Edits to a nanobody against the methyltransferase RlmB

The target was the bacterial 23S rRNA (guanosine(2251)-2'-O)-methyltransferase RlmB.

Target sequence: MVKNKVHNKNIRKDNIFQVHGYNNCLPLLKKSQYEIIRIDILDQKKDYFASTVDFQKYSHCLRLLNKNDFYNKHESIRSQGIVVQFKGPIIKEIRNYKAVNSNSCLLILDNIEDPQNVGQIIRTAECAGINGIVFPSHNSFKVSNTIINVSQGAFLNMPLYEVTNISTTILDLKKNDHWVIGIENSIEAKLWSQLDYTGHIAIVVGSEGKGIRKKVIEHCDFLGNIPMQGDVNSLNVSAAVSAILFERLRQIKFKG

Starting nanobody, numbered sequentially along the chain: QVQLVETGGGLVQPGGSLRLSCTASGFTFSDYAMNWVRQAPGKGLEWLSGILARGSSAYYADSVKGRFTISRDNAKNTLYLQMNSLQPDDTAVYFCARLRRPYYPGGKGYWGQGTQVTVSS

Modelled complex:
């Protein structure tokens, strides 16, 4: 049947993405770097959106849809009465990355594939104020409507860097004055809260089951572990990222 | 082959200062973070300080923070450790090292021969 196939294929074609809901759509429409292809607004909510969306600016691509047309077109998503299609580069290239501030952090995602976790990680990273997220082109997630919608608008402010090889990227970061910290349960790992997250750093996290690939671990300068007190022996990767990035923020704001 | 040669050790009185140097060869010095590690008589290795490849940031063990300063001159392939307010328990052999993981200096890395620092009256 056509519905599911069309929805999935639109995710990757021609850098066209679709977001829905207030938190994704309203900030997007205030940015200038994205080409807005279409704005669908539920006609019943037109007065609500008129105060936050410039209907004149978007008159060429904005449509007010009645209830039947809107929900027939946008069934299976929780739109809150607004859906926006846009075009523009979400993925950026990274070369000779040089931190310009005294504190800088890149988050490197090794072998992370679940779109829900990735979207939540992007949201957390934006809230924690880090400088970007690095991920590999293989054995990894692909940027999708699911990921960007789960991020709740955070993708607009969080650079996403796709790289061919994480190990090479780490070596380049080290040559450009970065310490690289791997979050890994191993005998070499220090307690996560005892590591120094200030200065120019990159933090590497891996999947819950497989962790960070051995080749990537070999290039990390420091290893940290998050200890667990309960009977469950693994932490969701999005939760682990939250713990690490907010410990970093604590160190920057309160430790010095 | 990688070579690291420390100089500047010696005898110093408590409260005194000393500056150690380490000349590096056999690798592109400016591509690597560098470290100082010490070993007191009868004790294990203690990581003291590290500095990033371009020198933008330096890290210190709590035992030496505020008293020791690491620096580097990439044009001269030289690493430095300025040691102030020295006390008798700073007596040790001091090593320059290119470490794989700074917090675990017994791991893989390249080491100099060490230079003796003795702090006594």
């Amino acid at each position: 049947m056509v519905k599911n196939k069309v929805h999935n294929k639109n995710i990757r074609k021609d850098n066209i993405f679709q977001v829905h809901g207030y938190n994704n759509c309203l900030p997007l429409l205030k940015k200038s770097q994205y080409e807005i292809i279409r704005i669908d607004i539920l006609d019943q909510k037109k007065d609500y959106f008129a105060s936050t969306v410039d209907f004149q600016k978007y008159s060429h691509c904005l449509r007010l849809l009645n209830k039947n047309d809107f929900y027939n077109k946008h069934e299976s998503i929780r739109s809150q009465g607004i859906v926006v299609q846009f075009k523009g580069p979400i993925i950026k290239e990274i070369r000779n990355y040089k931190a310009v501030n005294s504190n800088s952090c890149l988050l490197i995602l090794d072998n992370i594939e679940d779109p829900q976790n990735v979207g939540q990680i992007i949201r957390t990273a934006e809230c924690a104020g880090i400088n970007g997220i690095v991920f590999p082109s293989h054995n990894s997630f692909k940027v999708s409507n699911t990921i960007i919608n789960v991020s709740q608008g955070a993708f607009l402010n969080m650079p996403l860097y796709e790289v061919t090889n994480i190990s090479t990227t780490i070596l380049d970061l080290k040559k450009n004055d970065h310490w690289v910290i791997g979050i890994e349960n191993s005998i070499e790992a220090k307690l996560w809260s005892q590591l120094d997250y200030t200065g120019h750093i990159a933090i590497v996290v891996g999947s819950e089951g497989k962790g960070i690939r051995k080749k990537v671990i070999e290039h990390c300068d420091f290893l940290g572990n998050i200890p667990m007190q309960g009977d469950v022996n693994s932490l969701n990767v999005s939760a682990a990222v939250s713990a690490i990035l907010f410990e970093r923020l604590r160190q920057i704001k309160f430790k010095g | 082959q990688v070579q690291l040669v420390e100089t500047g050790g010696g005898l110093v009185q408590p409260g005194g200062s000393l500056r150690l140097s380490c000349t590096a060869s056999g690798f592109t010095f400016s591509d690597y973070a560098m470290n100082w590690v010490r070993q007191a008589p009868g004790k294990g290795l203690e990581w003291l300080s590290g500095i990033l490849a371009r020198g933008s940031s330096a890290y210190y063990a709590d035992s030496v923070k505020g008293r020791f300063t690491i620096s580097r001159d990439n044009a001269k392939n030289t690493l430095y450790l300025q040691m102030n307010s020295l006390q008798p328990d700073d007596t040790a052999v001091y090593f320059c090292a290119r470490l794989r993981r700074p917090y675990y200096p017994g791991g893989k890395g390249y080491w100099g021969q060490g230079t003796q620092v003795t702090v006594s009256s």

All structures and binding outcomes described here were predicted by computation, and none was measured.

Predicted affinity for the target after the binder edits L52S and Y103N improved over that of the starting design. In CDR2, L52 had rested against the target's D177, H178 and W179. Serine gave up H178 but kept the others and hydrogen-bonded to D177, a natural partner for a small hydroxyl side chain. In CDR3, Y103 had lain against the target's K190, L195 and F222, whereas asparagine mainly met F222. The binder's S57 and Y59 also gained hydrogen bonds, to the target's W179 and D196 backbone respectively. Neither edit could be credited alone, and both were carried forward in the reference, the best design so far.

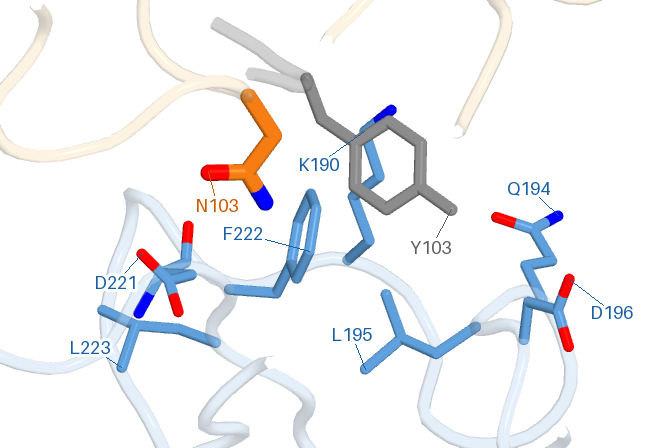
The Y103N site near target residues K190, L195 and F222, with the old side chain in gray, the new one in orange and the target's residues in blue. In every panel, a dashed line is a polar contact in that particular model; a bond that most other predictions lack is treated as absent in the text.

The next mutant combined G50W and S56K, which hurt predicted binding. In CDR2, G50 had only grazed the target's W179, while S56 had hydrogen-bonded to its D177. The mutant could not be placed reliably, so its contacts were unknown. Tryptophan may have crowded the interface, or lysine may have been too long to replace the serine's bond. The reference stood.

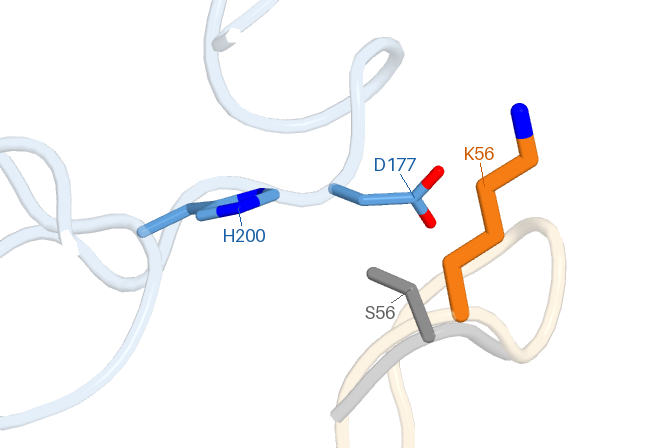
The S56K edit beside target residues D177 and H200.

With A53Q, the binder was predicted to hold the target more firmly. Alanine at this CDR2 position had touched the target's K175 and bonded through its backbone to D177. Glutamine kept both contacts and also reached the target's K174, while the neighbouring binder residue R54 gained a hydrogen bond to the target's N176. A longer, neutral, polar side chain apparently suited these helical lysines. This mutant became the reference.

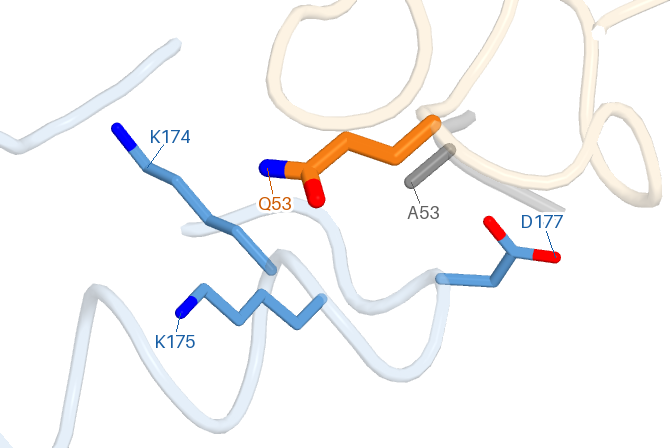
The A53Q edit beside target residues K174, K175 and D177.

Modelled affinity after Q53E fell sharply. No dependable pose emerged to show what became of the glutamine's contacts with the target's K174, K175 and D177. Glutamate has nearly the same shape and might seem a good partner for lysines, but its charge may have been unwelcome so near D177. Glutamine was retained.

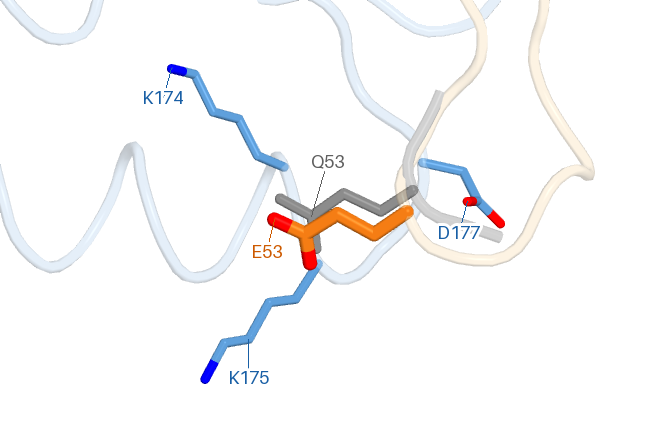
The Q53E edit with target residues K174, K175 and D177.

Next came I51V with R54S, a pair that weakened predicted binding. Binder position 51 only brushed the target's W179 with either side chain. R54 had hydrogen-bonded to the target's N176 and the backbone of K175, and serine exchanged these for a hydrogen bond to D177. The binder's Q53 also lost its backbone bond to that aspartate. The shorter reach at position 54 was a plausible cause, though I51V may have contributed. Neither edit was kept.

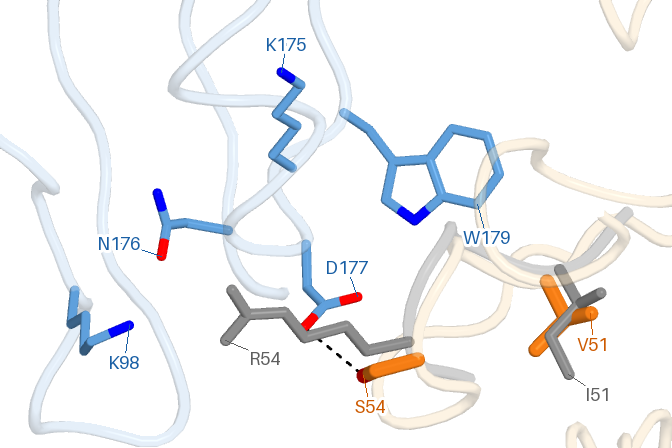
The R54S and I51V edits with target residues K175, N176, D177 and W179.

With R54K, the modelled binder held the target about as firmly as the reference did. Lysine lost the hydrogen bond to the target's N176 but preserved those to the K175 backbone and D177. Like arginine, it sat near the target's similarly charged K98. A long, basic side chain thus seemed sufficient, and the N176 bond dispensable. The reference kept its arginine.

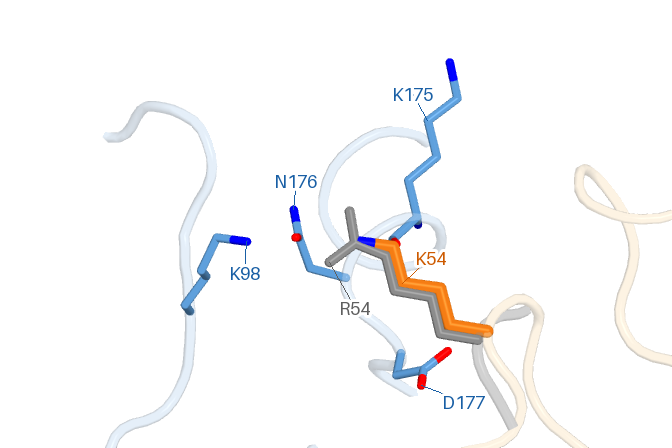
The R54K edit among target residues K98, K175, N176 and D177.

Expected affinity after S52D and R101Y was greatly reduced. In CDR3, R101 had formed a salt bridge with the target's E188 and hydrogen bonds to the backbone of I217 and C220, a network that tyrosine could hardly reproduce. S52D, meanwhile, put an acid where serine had bonded to the target's acidic D177. Either change could have explained the loss, but the mutant had no trustworthy pose, and it was set aside.

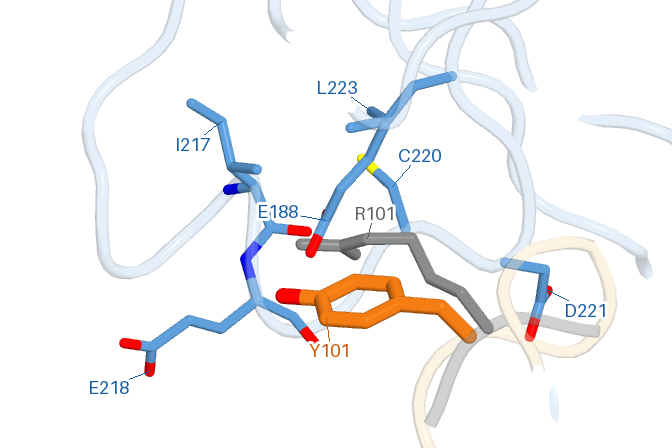
The R101Y edit, laid onto the earlier design's pose, with target residues E188, I217, C220 and L223.

Another mutant paired Q53E with N103E, and predicted binding suffered badly. In the reference, Q53 had lain against the target's K174 and K175, and N103 against its K190 and F222. The new contacts could not be established. Since Q53E alone had already caused a large loss, the result said little about glutamate at position 103. The reference was unchanged.

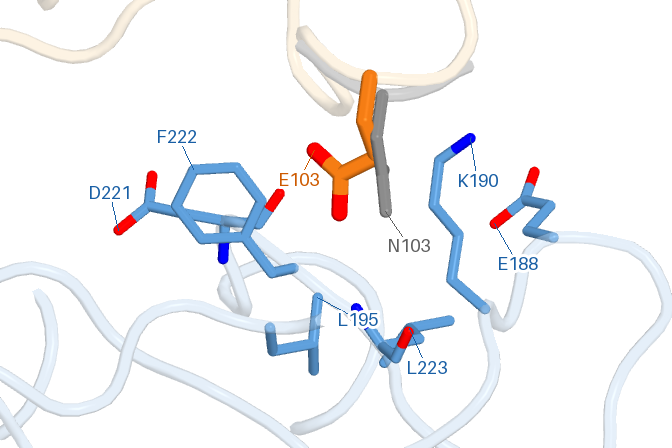
The N103E edit, laid onto the earlier design's pose, with target residues E188, K190, D221 and F222.

With Q53G, the binder was predicted to hold the target far less firmly. Glycine only skimmed the target's K174 and D177, losing both the packing against the lysines and the backbone hydrogen bond. Because even alanine had supported that bond, glycine may have loosened the loop as well as removing contact surface. The edit was dropped.

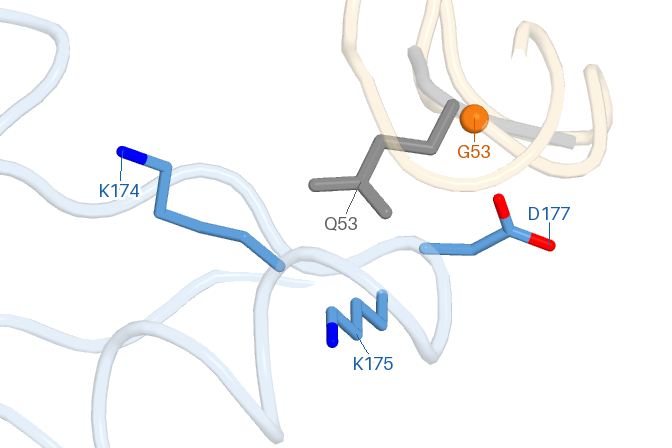
The Q53G edit near target residues K174, K175 and D177.

Computed affinity after G55R and S56R was much lower. Binder position 55 remained at the fringe of the target's D177, while R56 formed a salt bridge with it in place of the serine's side-chain and backbone hydrogen bonds. Nearby in the binder, Q53 lost its bond to the target's D177, and R54 its bond to N176. The new charge pair apparently did not repay the disturbance to a closely fitted loop, although the two edits could not be separated. Both were discarded.

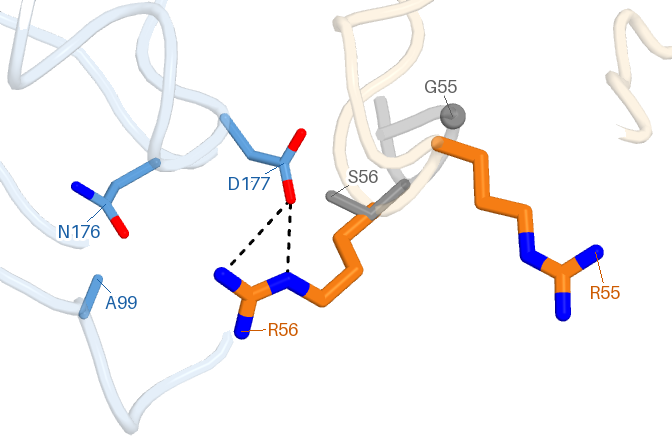
The S56R and G55R edits with target residues A99, N176 and D177.

The pairing of S52N with R101S severely hurt predicted binding. The mutant's position on the target was uncertain, leaving only the old contacts as a guide. Serine was probably too short to span the target's E188, I217 and C220 as arginine had, and asparagine may have fitted poorly beside its D177 and W179. The reference remained in place.

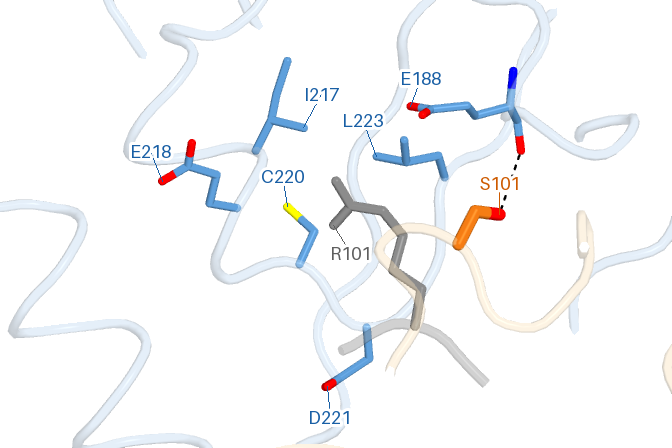
The R101S edit with target residues E188, I217, C220 and L223.

With S52F and G55R, the binder's predicted hold was far weaker. No reliable arrangement of the complex was found. Phenylalanine added bulk and removed the hydroxyl suited to the target's D177. G55 had scarcely met that residue, but glycine may have helped CDR2 to turn. Both mutants containing G55R fared poorly, yet neither isolated it. These edits were not carried forward.

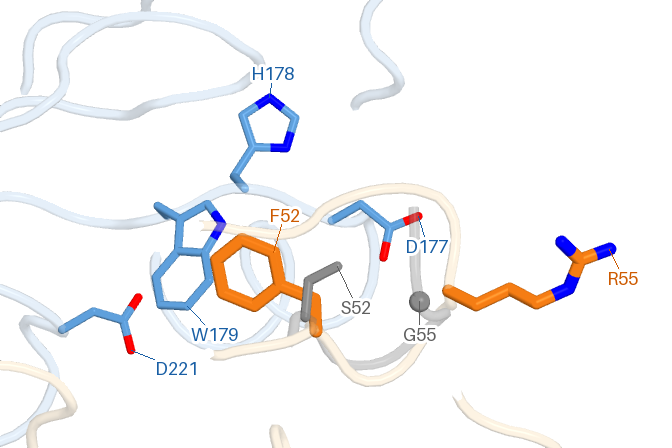
The S52F and G55R edits with target residues D177, H178, W179 and D221.

Predicted affinity after P102V improved. Proline in CDR3 had rested on the target's D221 and F222. Valine kept those contacts, reached W179 and made a backbone-to-backbone hydrogen bond with D221. Proline lacks a backbone NH, so the edit probably supplied a donor while preserving a compact nonpolar side chain beside the aromatic rings. The binder's R100 also gained a salt bridge with the target's E218. This mutant became the reference.

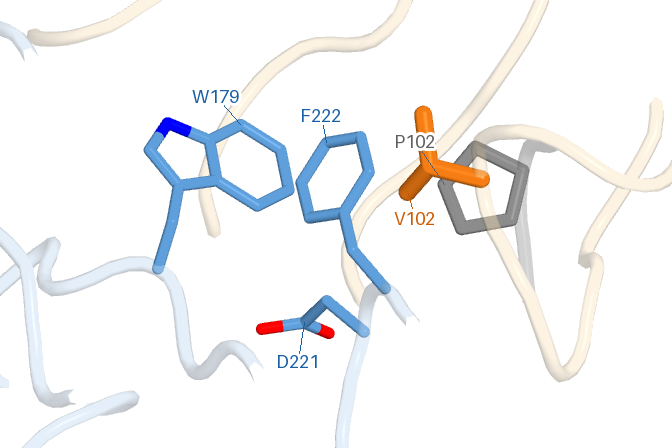
The P102V edit beside target residues W179, D221 and F222.

The following edit, I51F, hurt modelled binding. Isoleucine and phenylalanine alike made only marginal contact with the target's W179, so the contacts did not explain the loss. Isoleucine stayed.

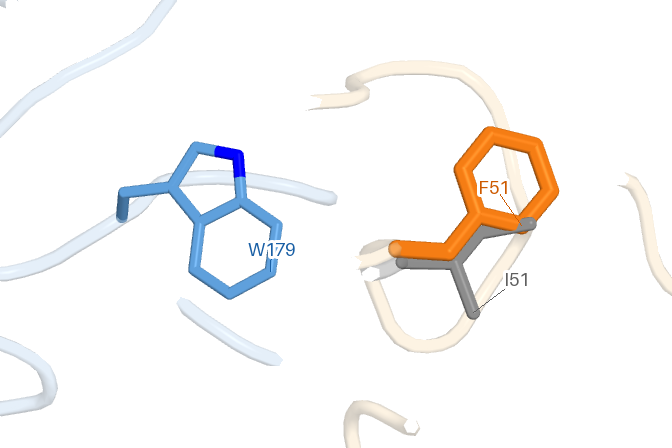
The I51F edit near target residue W179.

With R101V, the binder was expected to hold the target much less firmly. Valine made only glancing contact with the target's E188, D221 and L223. The arginine's salt bridge to E188 and its bonds to the I217 and C220 backbone disappeared, as did the bridge between binder R100 and target E218. This single edit isolated the importance of R101, which probably lay in its combined length, charge and hydrogen-bond donors. Arginine was retained.

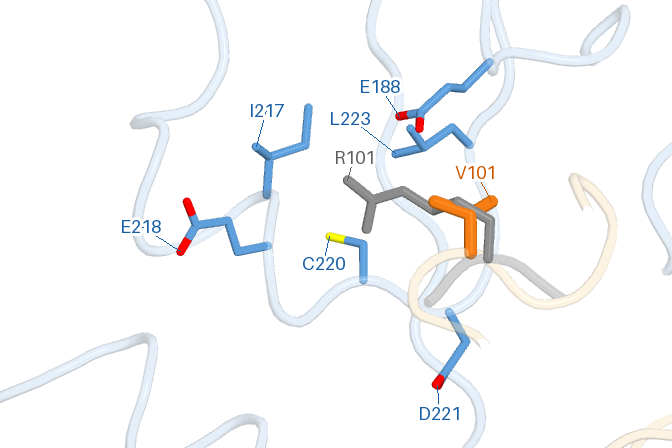
The R101V edit with target residues E188, I217, E218, C220, D221 and L223.

The best design overall carried L52S, A53Q, P102V and Y103N. Its predicted binding was far better than that of the starting nanobody, and its interface was modelled with moderate confidence.

Final sequence: QVQLVETGGGLVQPGGSLRLSCTASGFTFSDYAMNWVRQAPGKGLEWLSGISQRGSSAYYADSVKGRFTISRDNAKNTLYLQMNSLQPDDTAVYFCARLRRVNYPGGKGYWGQGTQVTVSS

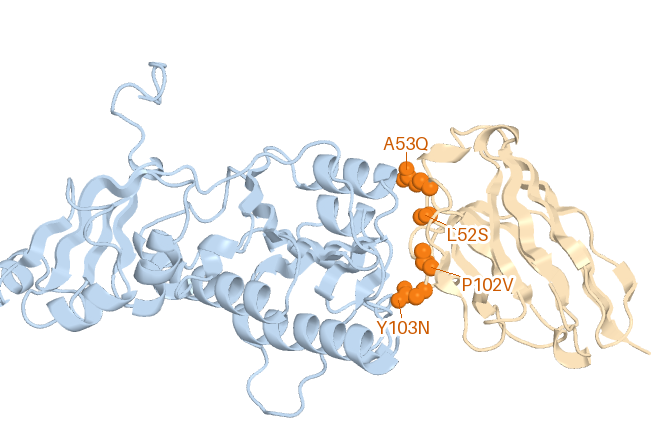
The whole final complex, with the target in pale blue, the binder in pale orange and the side chains that differ from the start as orange spheres.

The predictions favored a CDR2 that surrounded the target's D177 with hydrogen bonds. This meant small hydroxyl side chains at binder positions 52 and 56, though both were tested only in paired edits, along with a neutral glutamine at 53 and a long, basic residue at 54. The binder's A33, S57 and Y59, never varied, covered the target's W179. In CDR3, the predictions favored arginine at 101, facing the target's E188 and nearby backbone, and valine at 102 against its W179, D221 and F222. Asparagine served at 103, where an aromatic ring appeared unnecessary.

The predictions argued against glutamate or glycine at binder position 53, phenylalanine at 51 and giving up the arginine at 101. Less certainly, because the evidence came from paired edits, they also disfavored an acid at 52 and large side chains at 50, 52, 55 and 56, even where one offered a new salt bridge.